Designing a minibinder against a DUF4440 domain-containing protein

The target, a DUF4440 domain-containing protein from Silvanigrella, presents a mixed chemical problem. Its site combines aromatic and aliphatic side chains with acidic and basic ones, so a binder must cover nonpolar surface while accommodating charges of both signs. All structures and binding effects described here are computed, not measured.

Target sequence: MTENLKLIEHIKGLEERLLQPFVRCSKKELETLLAEEFIEYASSGHIFNKLEIINALLEEVEVHYKLEKFNINKMSEEIILANYVAVKNDKFYSLRTSIWKYINDKWQIIFHQGTNCSR

Starting binder, 69 residues: RKRASPDMSNEEFFARRKELNDIIRPINQEMRAVRAALGEGGPIAQRLLRALQARVDVPEEELDEYEPL

Predicted starting complex, target first:
């Protein structure tokens, strides 16, 4: 129980880092968090790889996120499914799903998907 | 209203995103300068910020469609 709570907090912290402007504008920070095989199924209907995501985030105009209703499911000792609601700029809501994998003594995100919603 | 769609290639998506960001970035810089000089709470600051926001030629909904991750 206590170790599961520590894991939940740890994965939530990693998701929150991906949402922070200073992380999003740092290639070094993004390289730490994104796995080499990272893929995003974007809400626009596109599929992006790690290089495309890093390049896009490095030139983004600053956005502000809040993270709500965070939860995880431990699929194995090395695979975590995270689900949450992201609120962009206090206005745009989306359902988010991420898969984190324990790789070389750290957790990296291997998959992210967003689905726009009205709440 | 133009929306991102799966029919765009990744190159087209990022080219449009850059176009929109090039419009928005200087306006955001001006808005930050207004806030630094005048704050946000007074009627003068609010009028200037509204005027700068009105120069944004792109709806917020369209901007949101071009944001990965």

In the starting model, the binder's first helix lies against target F48, A56 and V61. Its second helix meets target K88, K91 and F92, and its tail reaches target R24 and I53. Each trial makes one substitution in the best design so far and is compared with that design.

Trial 1. K18H causes a large predicted loss. Binder K18, in the first helix, only grazes target E59, yet with histidine no reliable binding pose emerges. A long, positive side chain may suit this acidic neighborhood better than a mostly neutral ring, but so faint a contact hardly explains the size of the effect.

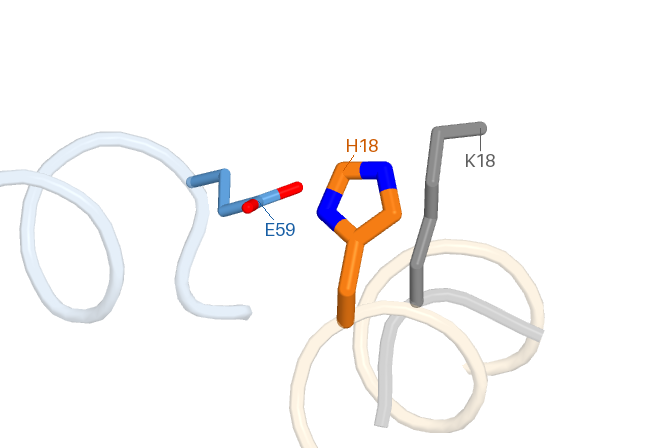
K18H near target E59, with the variant laid onto the earlier pose; in the close-ups, the old side chain is gray, the new one orange and target residues blue. These views use one predicted model apiece and draw its polar contacts as dashes; the text goes by what most predictions agree on, which may be fewer bonds.

Trial 2. With N10M, predicted affinity decreases. Binder N10, in the first helix, packs against target F48 and hydrogen bonds to target E52 and the backbone of I47. Methionine touches target H46 and F48 but makes neither bond, and binder F14 loses contact with target E52. The flexible chain apparently fails to compensate for what it replaces.

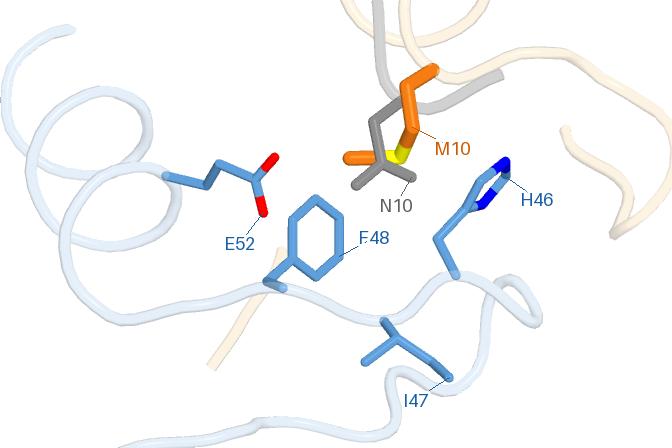
N10M with target H46, I47, F48 and E52.

Trial 3. Predicted binding is much weaker with E60D. Binder E60, in the second helix, forms a salt bridge with target K91 and rests against F92. The variant cannot be placed with confidence. Aspartate keeps the charge but is one methylene shorter, which suggests that reach matters here.

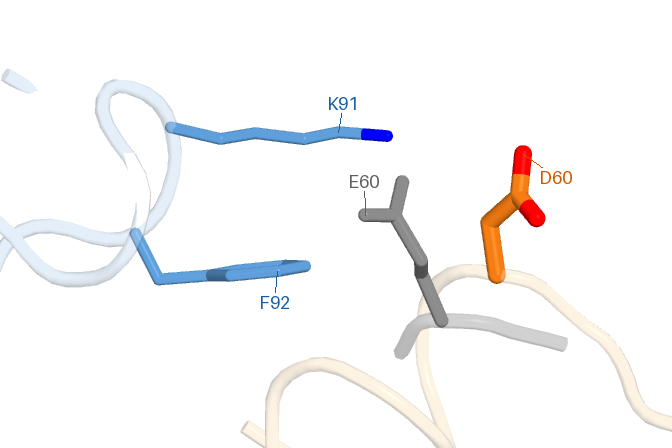
E60D laid onto the earlier pose, with target K91 and F92.

Trial 4. F13S brings a large predicted loss. Binder F13 extends from the first helix onto target S44, H46 and F48, whereas the serine variant has no dependable pose. A small hydroxyl side chain probably leaves the target's rings uncovered.

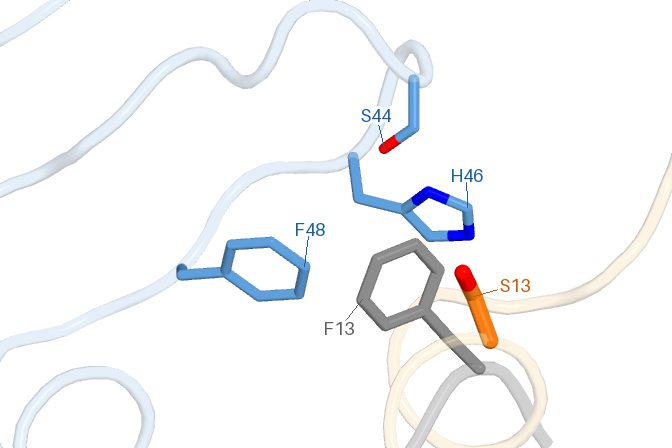
F13S laid onto the earlier pose, with target S44, H46 and F48.

Trial 5. N10Y sharply decreases predicted affinity. Binder N10 fits against target I47, F48 and E52, but with tyrosine the modelled placement becomes uncertain. Tyrosine can also hydrogen bond, so its bulk is the likelier difficulty.

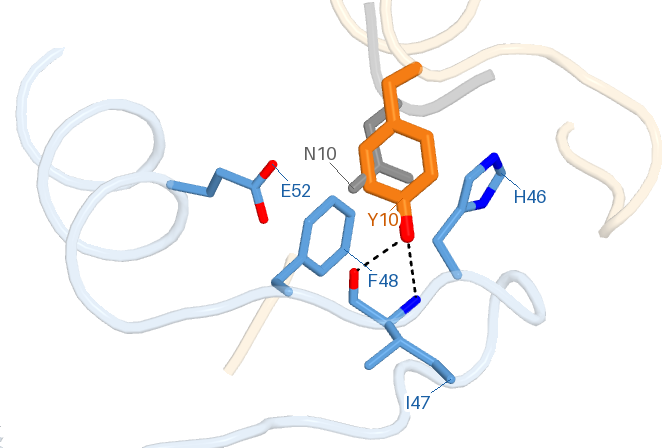
N10Y with target H46, I47, F48 and E52.

Trial 6. F14H makes predicted binding far weaker. Binder F14, in the first helix, lies against target F48, E52 and A56, and the variant yields no trustworthy pose. Histidine is aromatic but smaller and more polar, so this patch seems to need a hydrophobic ring.

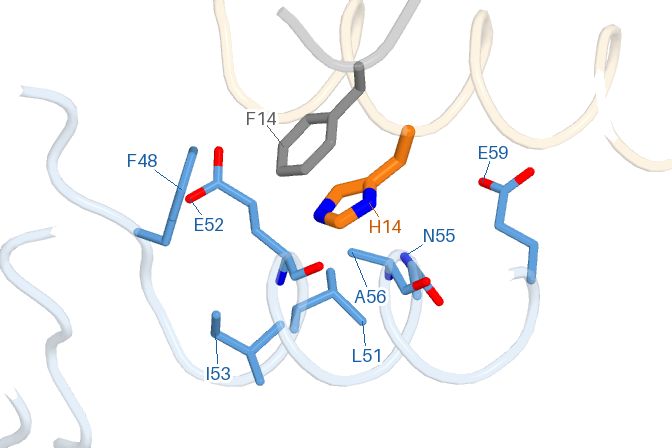
F14H laid onto the earlier pose, with target residues including F48, E52 and A56.

Trial 7. I23K gives a predicted gain and is carried forward. Neither side chain at this first-helix position makes lasting contact with the target. Elsewhere, binder E61 gains a salt bridge with target K91. The effect is presumably indirect, and the contacts do not show how it arises.

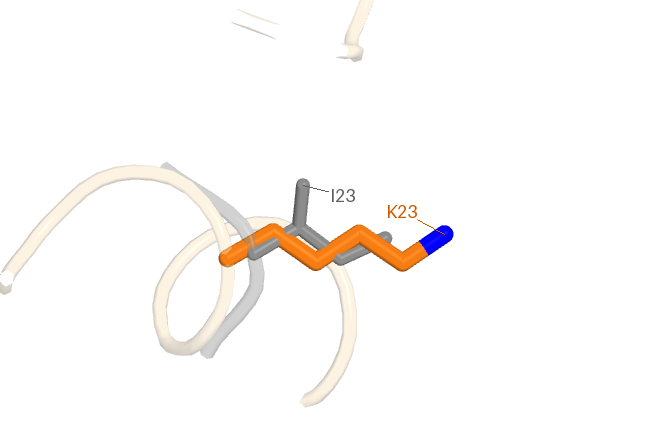
I23K, with no target residue close enough to be drawn.

Trial 8. Predicted affinity decreases with F13W, so the I23K design stands. Tryptophan keeps phenylalanine's contacts with target H46 and F48 but not S44. Binder P68 also loses contact with target F48, while gaining a backbone hydrogen bond to target R24. Together with F13S, this suggests a space suited to phenylalanine, which serine underfills and tryptophan crowds.

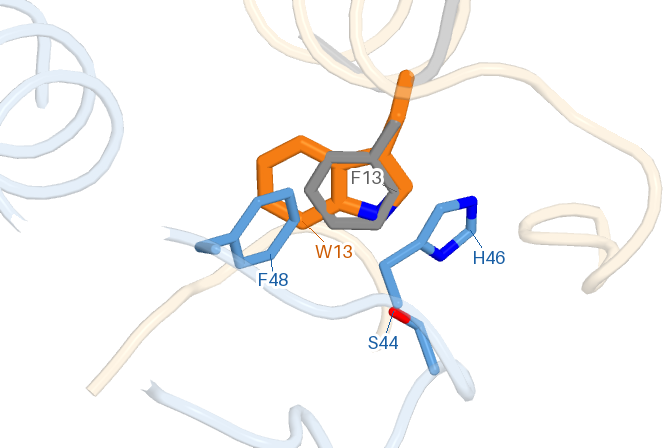
F13W with target S44, H46 and F48.

Trial 9. P68I increases predicted affinity and joins I23K in the best design so far. Proline in the binder's tail touches target F48 and I53. Isoleucine keeps these contacts, extends to target A56 and L57, and makes a backbone hydrogen bond to target R24. Binder N21 gains contact with target E60 and a hydrogen bond to the V61 backbone, although binder R17 stops packing against A56. Binder E67 trades an unfavorable approach to target E60 for a salt bridge with target R96. Fuller hydrophobic packing and a less constrained backbone may both contribute.

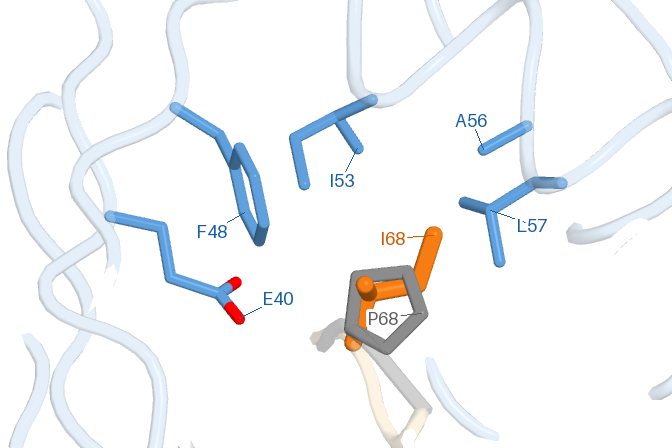
P68I with target E40, F48, I53, A56 and L57.

Trial 10. M31K leaves predicted binding essentially unchanged and is not kept. Neither methionine nor lysine at this first-helix position consistently touches the target. Adding a positive charge away from the interface is apparently not enough in itself.

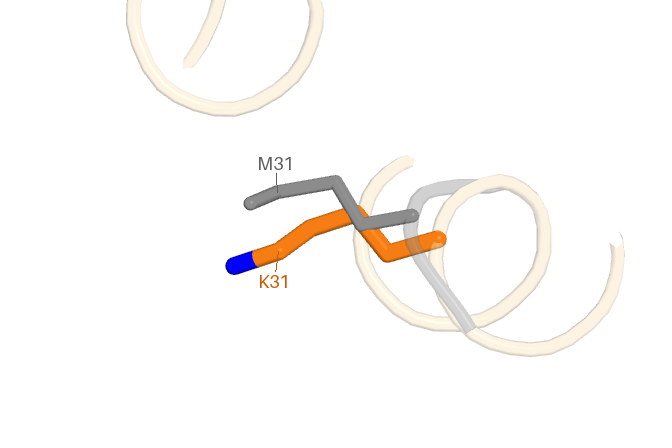
M31K, with no target residue close enough to be drawn.

Trial 11. Predicted binding is stronger with L48K, which is retained alongside I23K and P68I. This second-helix position has no persistent target contact before or after. Elsewhere, binder D57 gains a salt bridge with target K91, binder E60 a hydrogen bond to target N89, and binder D64 a backbone hydrogen bond to target N116. Binder I68 gives up its contacts with target R24 and A56. The second helix may settle differently, though the lysine's own role is unclear.

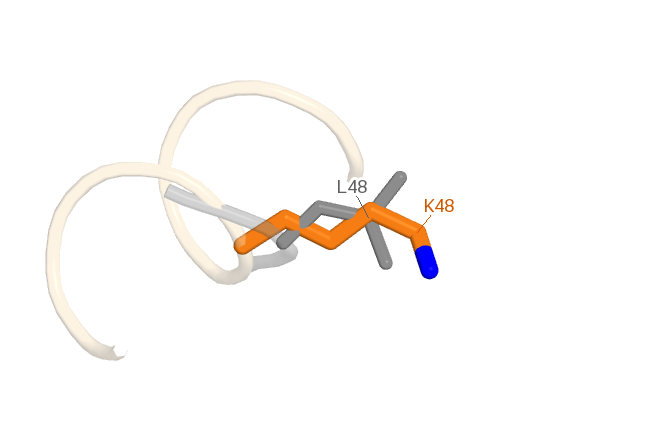
L48K, with the old binder laid onto the new pose and no target residue close enough to be drawn.

Trial 12. R17Y produces a predicted loss. Binder R17, in the first helix, hydrogen bonds to the backbone of target A56 and forms a salt bridge with target E60. Tyrosine packs against both and hydrogen bonds to that glutamate, but cannot pair with its charge. The second-helix contacts gained with L48K disappear, and binder D22 comes close to the similarly charged target E59. A neutral donor seems an incomplete substitute for arginine.

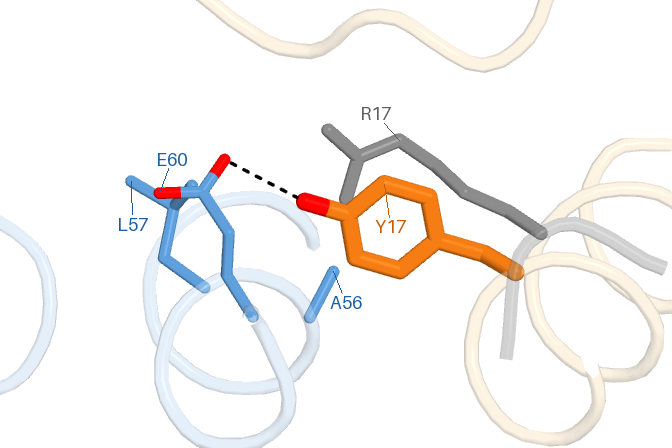
R17Y with target A56, L57 and E60.

Trial 13. S5P makes little difference to predicted affinity and is set aside. Binder S5, in the opening loop, makes a backbone hydrogen bond to target H46, which proline merely brushes. That bond appears dispensable.

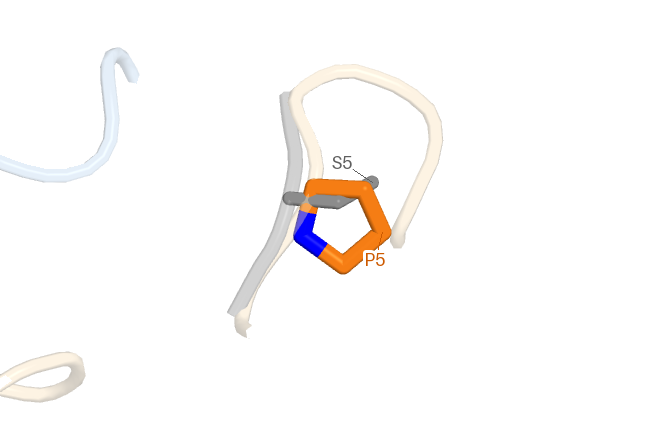
S5P, with no target residue close enough to be drawn.

Trial 14. With A15K, predicted binding stays about the same, and alanine is kept. This first-helix position makes no sustained target contact with either side chain, which probably explains its tolerance.

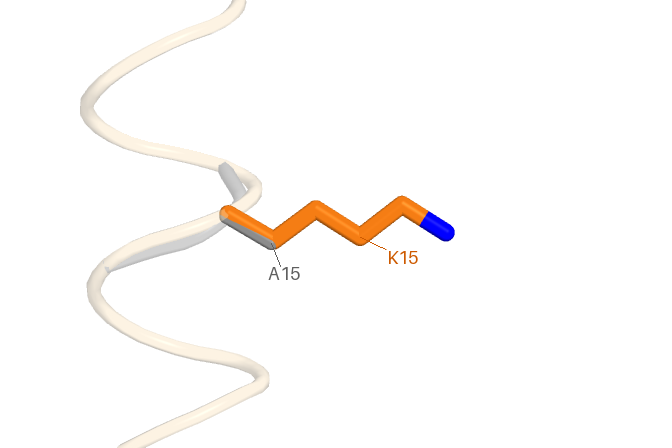
A15K, with no target residue close enough to be drawn.

Trial 15. Predicted affinity decreases steeply with R17T. Arginine reaches target A56 and E60, whereas threonine maintains no target contact. Binder K18, D57 and E60 lose their interactions with target E59, K91 and N89, respectively, and binder D22 again approaches target E59. New tail contacts with target R24 and L57 do not offset this. The results at position 17 suggest that both length and charge count: tyrosine preserves some reach, and threonine preserves neither.

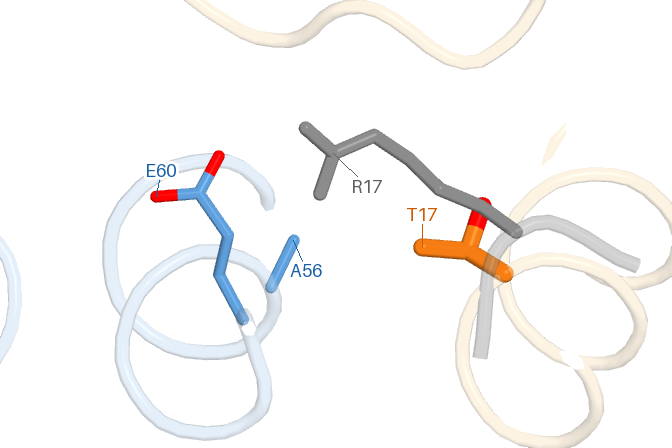
R17T with target A56 and E60.

Trial 16. N10L has no clear effect on predicted affinity and is not adopted. Leucine packs against target H46 and F48, giving up asparagine's hydrogen bonds to target I47 and E52. Binder P6 and L69 gain contacts with target G45 and L57, respectively, while binder I68 loses a backbone hydrogen bond to target R96. Asparagine's bonds are thus not essential in this design. Leucine resembles it in shape and may fit better than methionine or tyrosine, although those were tried in the starting design.

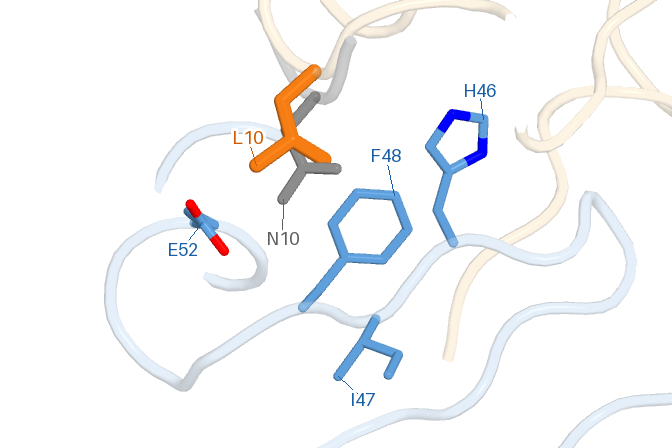
N10L with target H46, I47, F48 and E52.

Trial 17. I68E weakens predicted binding. Binder I68 covers target F48, I53 and L57 and makes a backbone hydrogen bond to target R96. Glutamate retains only the I53 contact and brings its negative charge close to target E40, while binder E67 stops packing against target K88. Reduced hydrophobic contact and charge repulsion are both plausible causes.

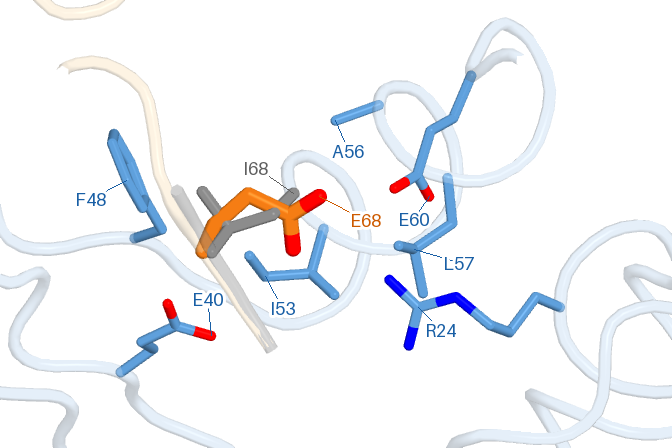
I68E with target residues including E40, F48, I53 and L57.

The best design overall is I23K+P68I+L48K, from trial 11. Its modelled interface is confident, and its predicted binding is much stronger than that of the starting design.

Final sequence: RKRASPDMSNEEFFARRKELNDKIRPINQEMRAVRAALGEGGPIAQRKLRALQARVDVPEEELDEYEIL

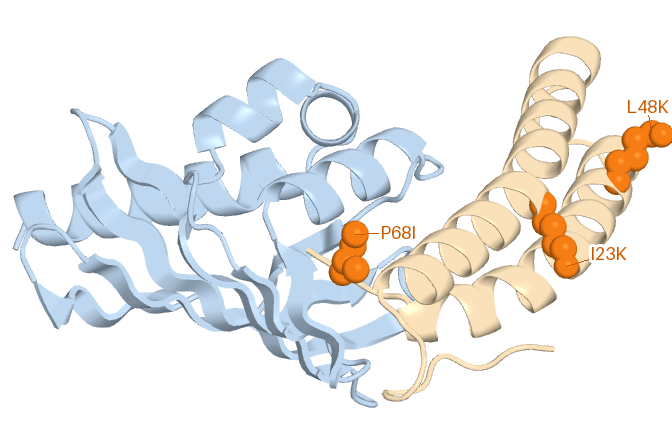
The final complex, with the target pale blue, the binder pale orange and side chains that differ from the start shown as orange spheres.

The predictions favor a binder that covers target F48 and its neighbors with well-fitted hydrophobic groups: phenylalanine at binder positions 13 and 14, and isoleucine at 68. Binder position 10 suits a compact side chain, either asparagine or leucine. Around this patch, the models favor long, complementary charges: binder R17 for target E60, binder K18 near target E59, and binder E60 for target K91. Lysine is also preferred at binder positions 23 and 48, though its effect appears indirect and is not seen at 15 or 31.

The same predictions argue against shortening or neutralizing those charged interface residues, placing methionine or tyrosine at binder position 10, or putting serine or tryptophan at 13 or histidine at 14. They also disfavor an acidic side chain at binder position 68, where the target offers hydrophobic surface beside a negative charge of its own.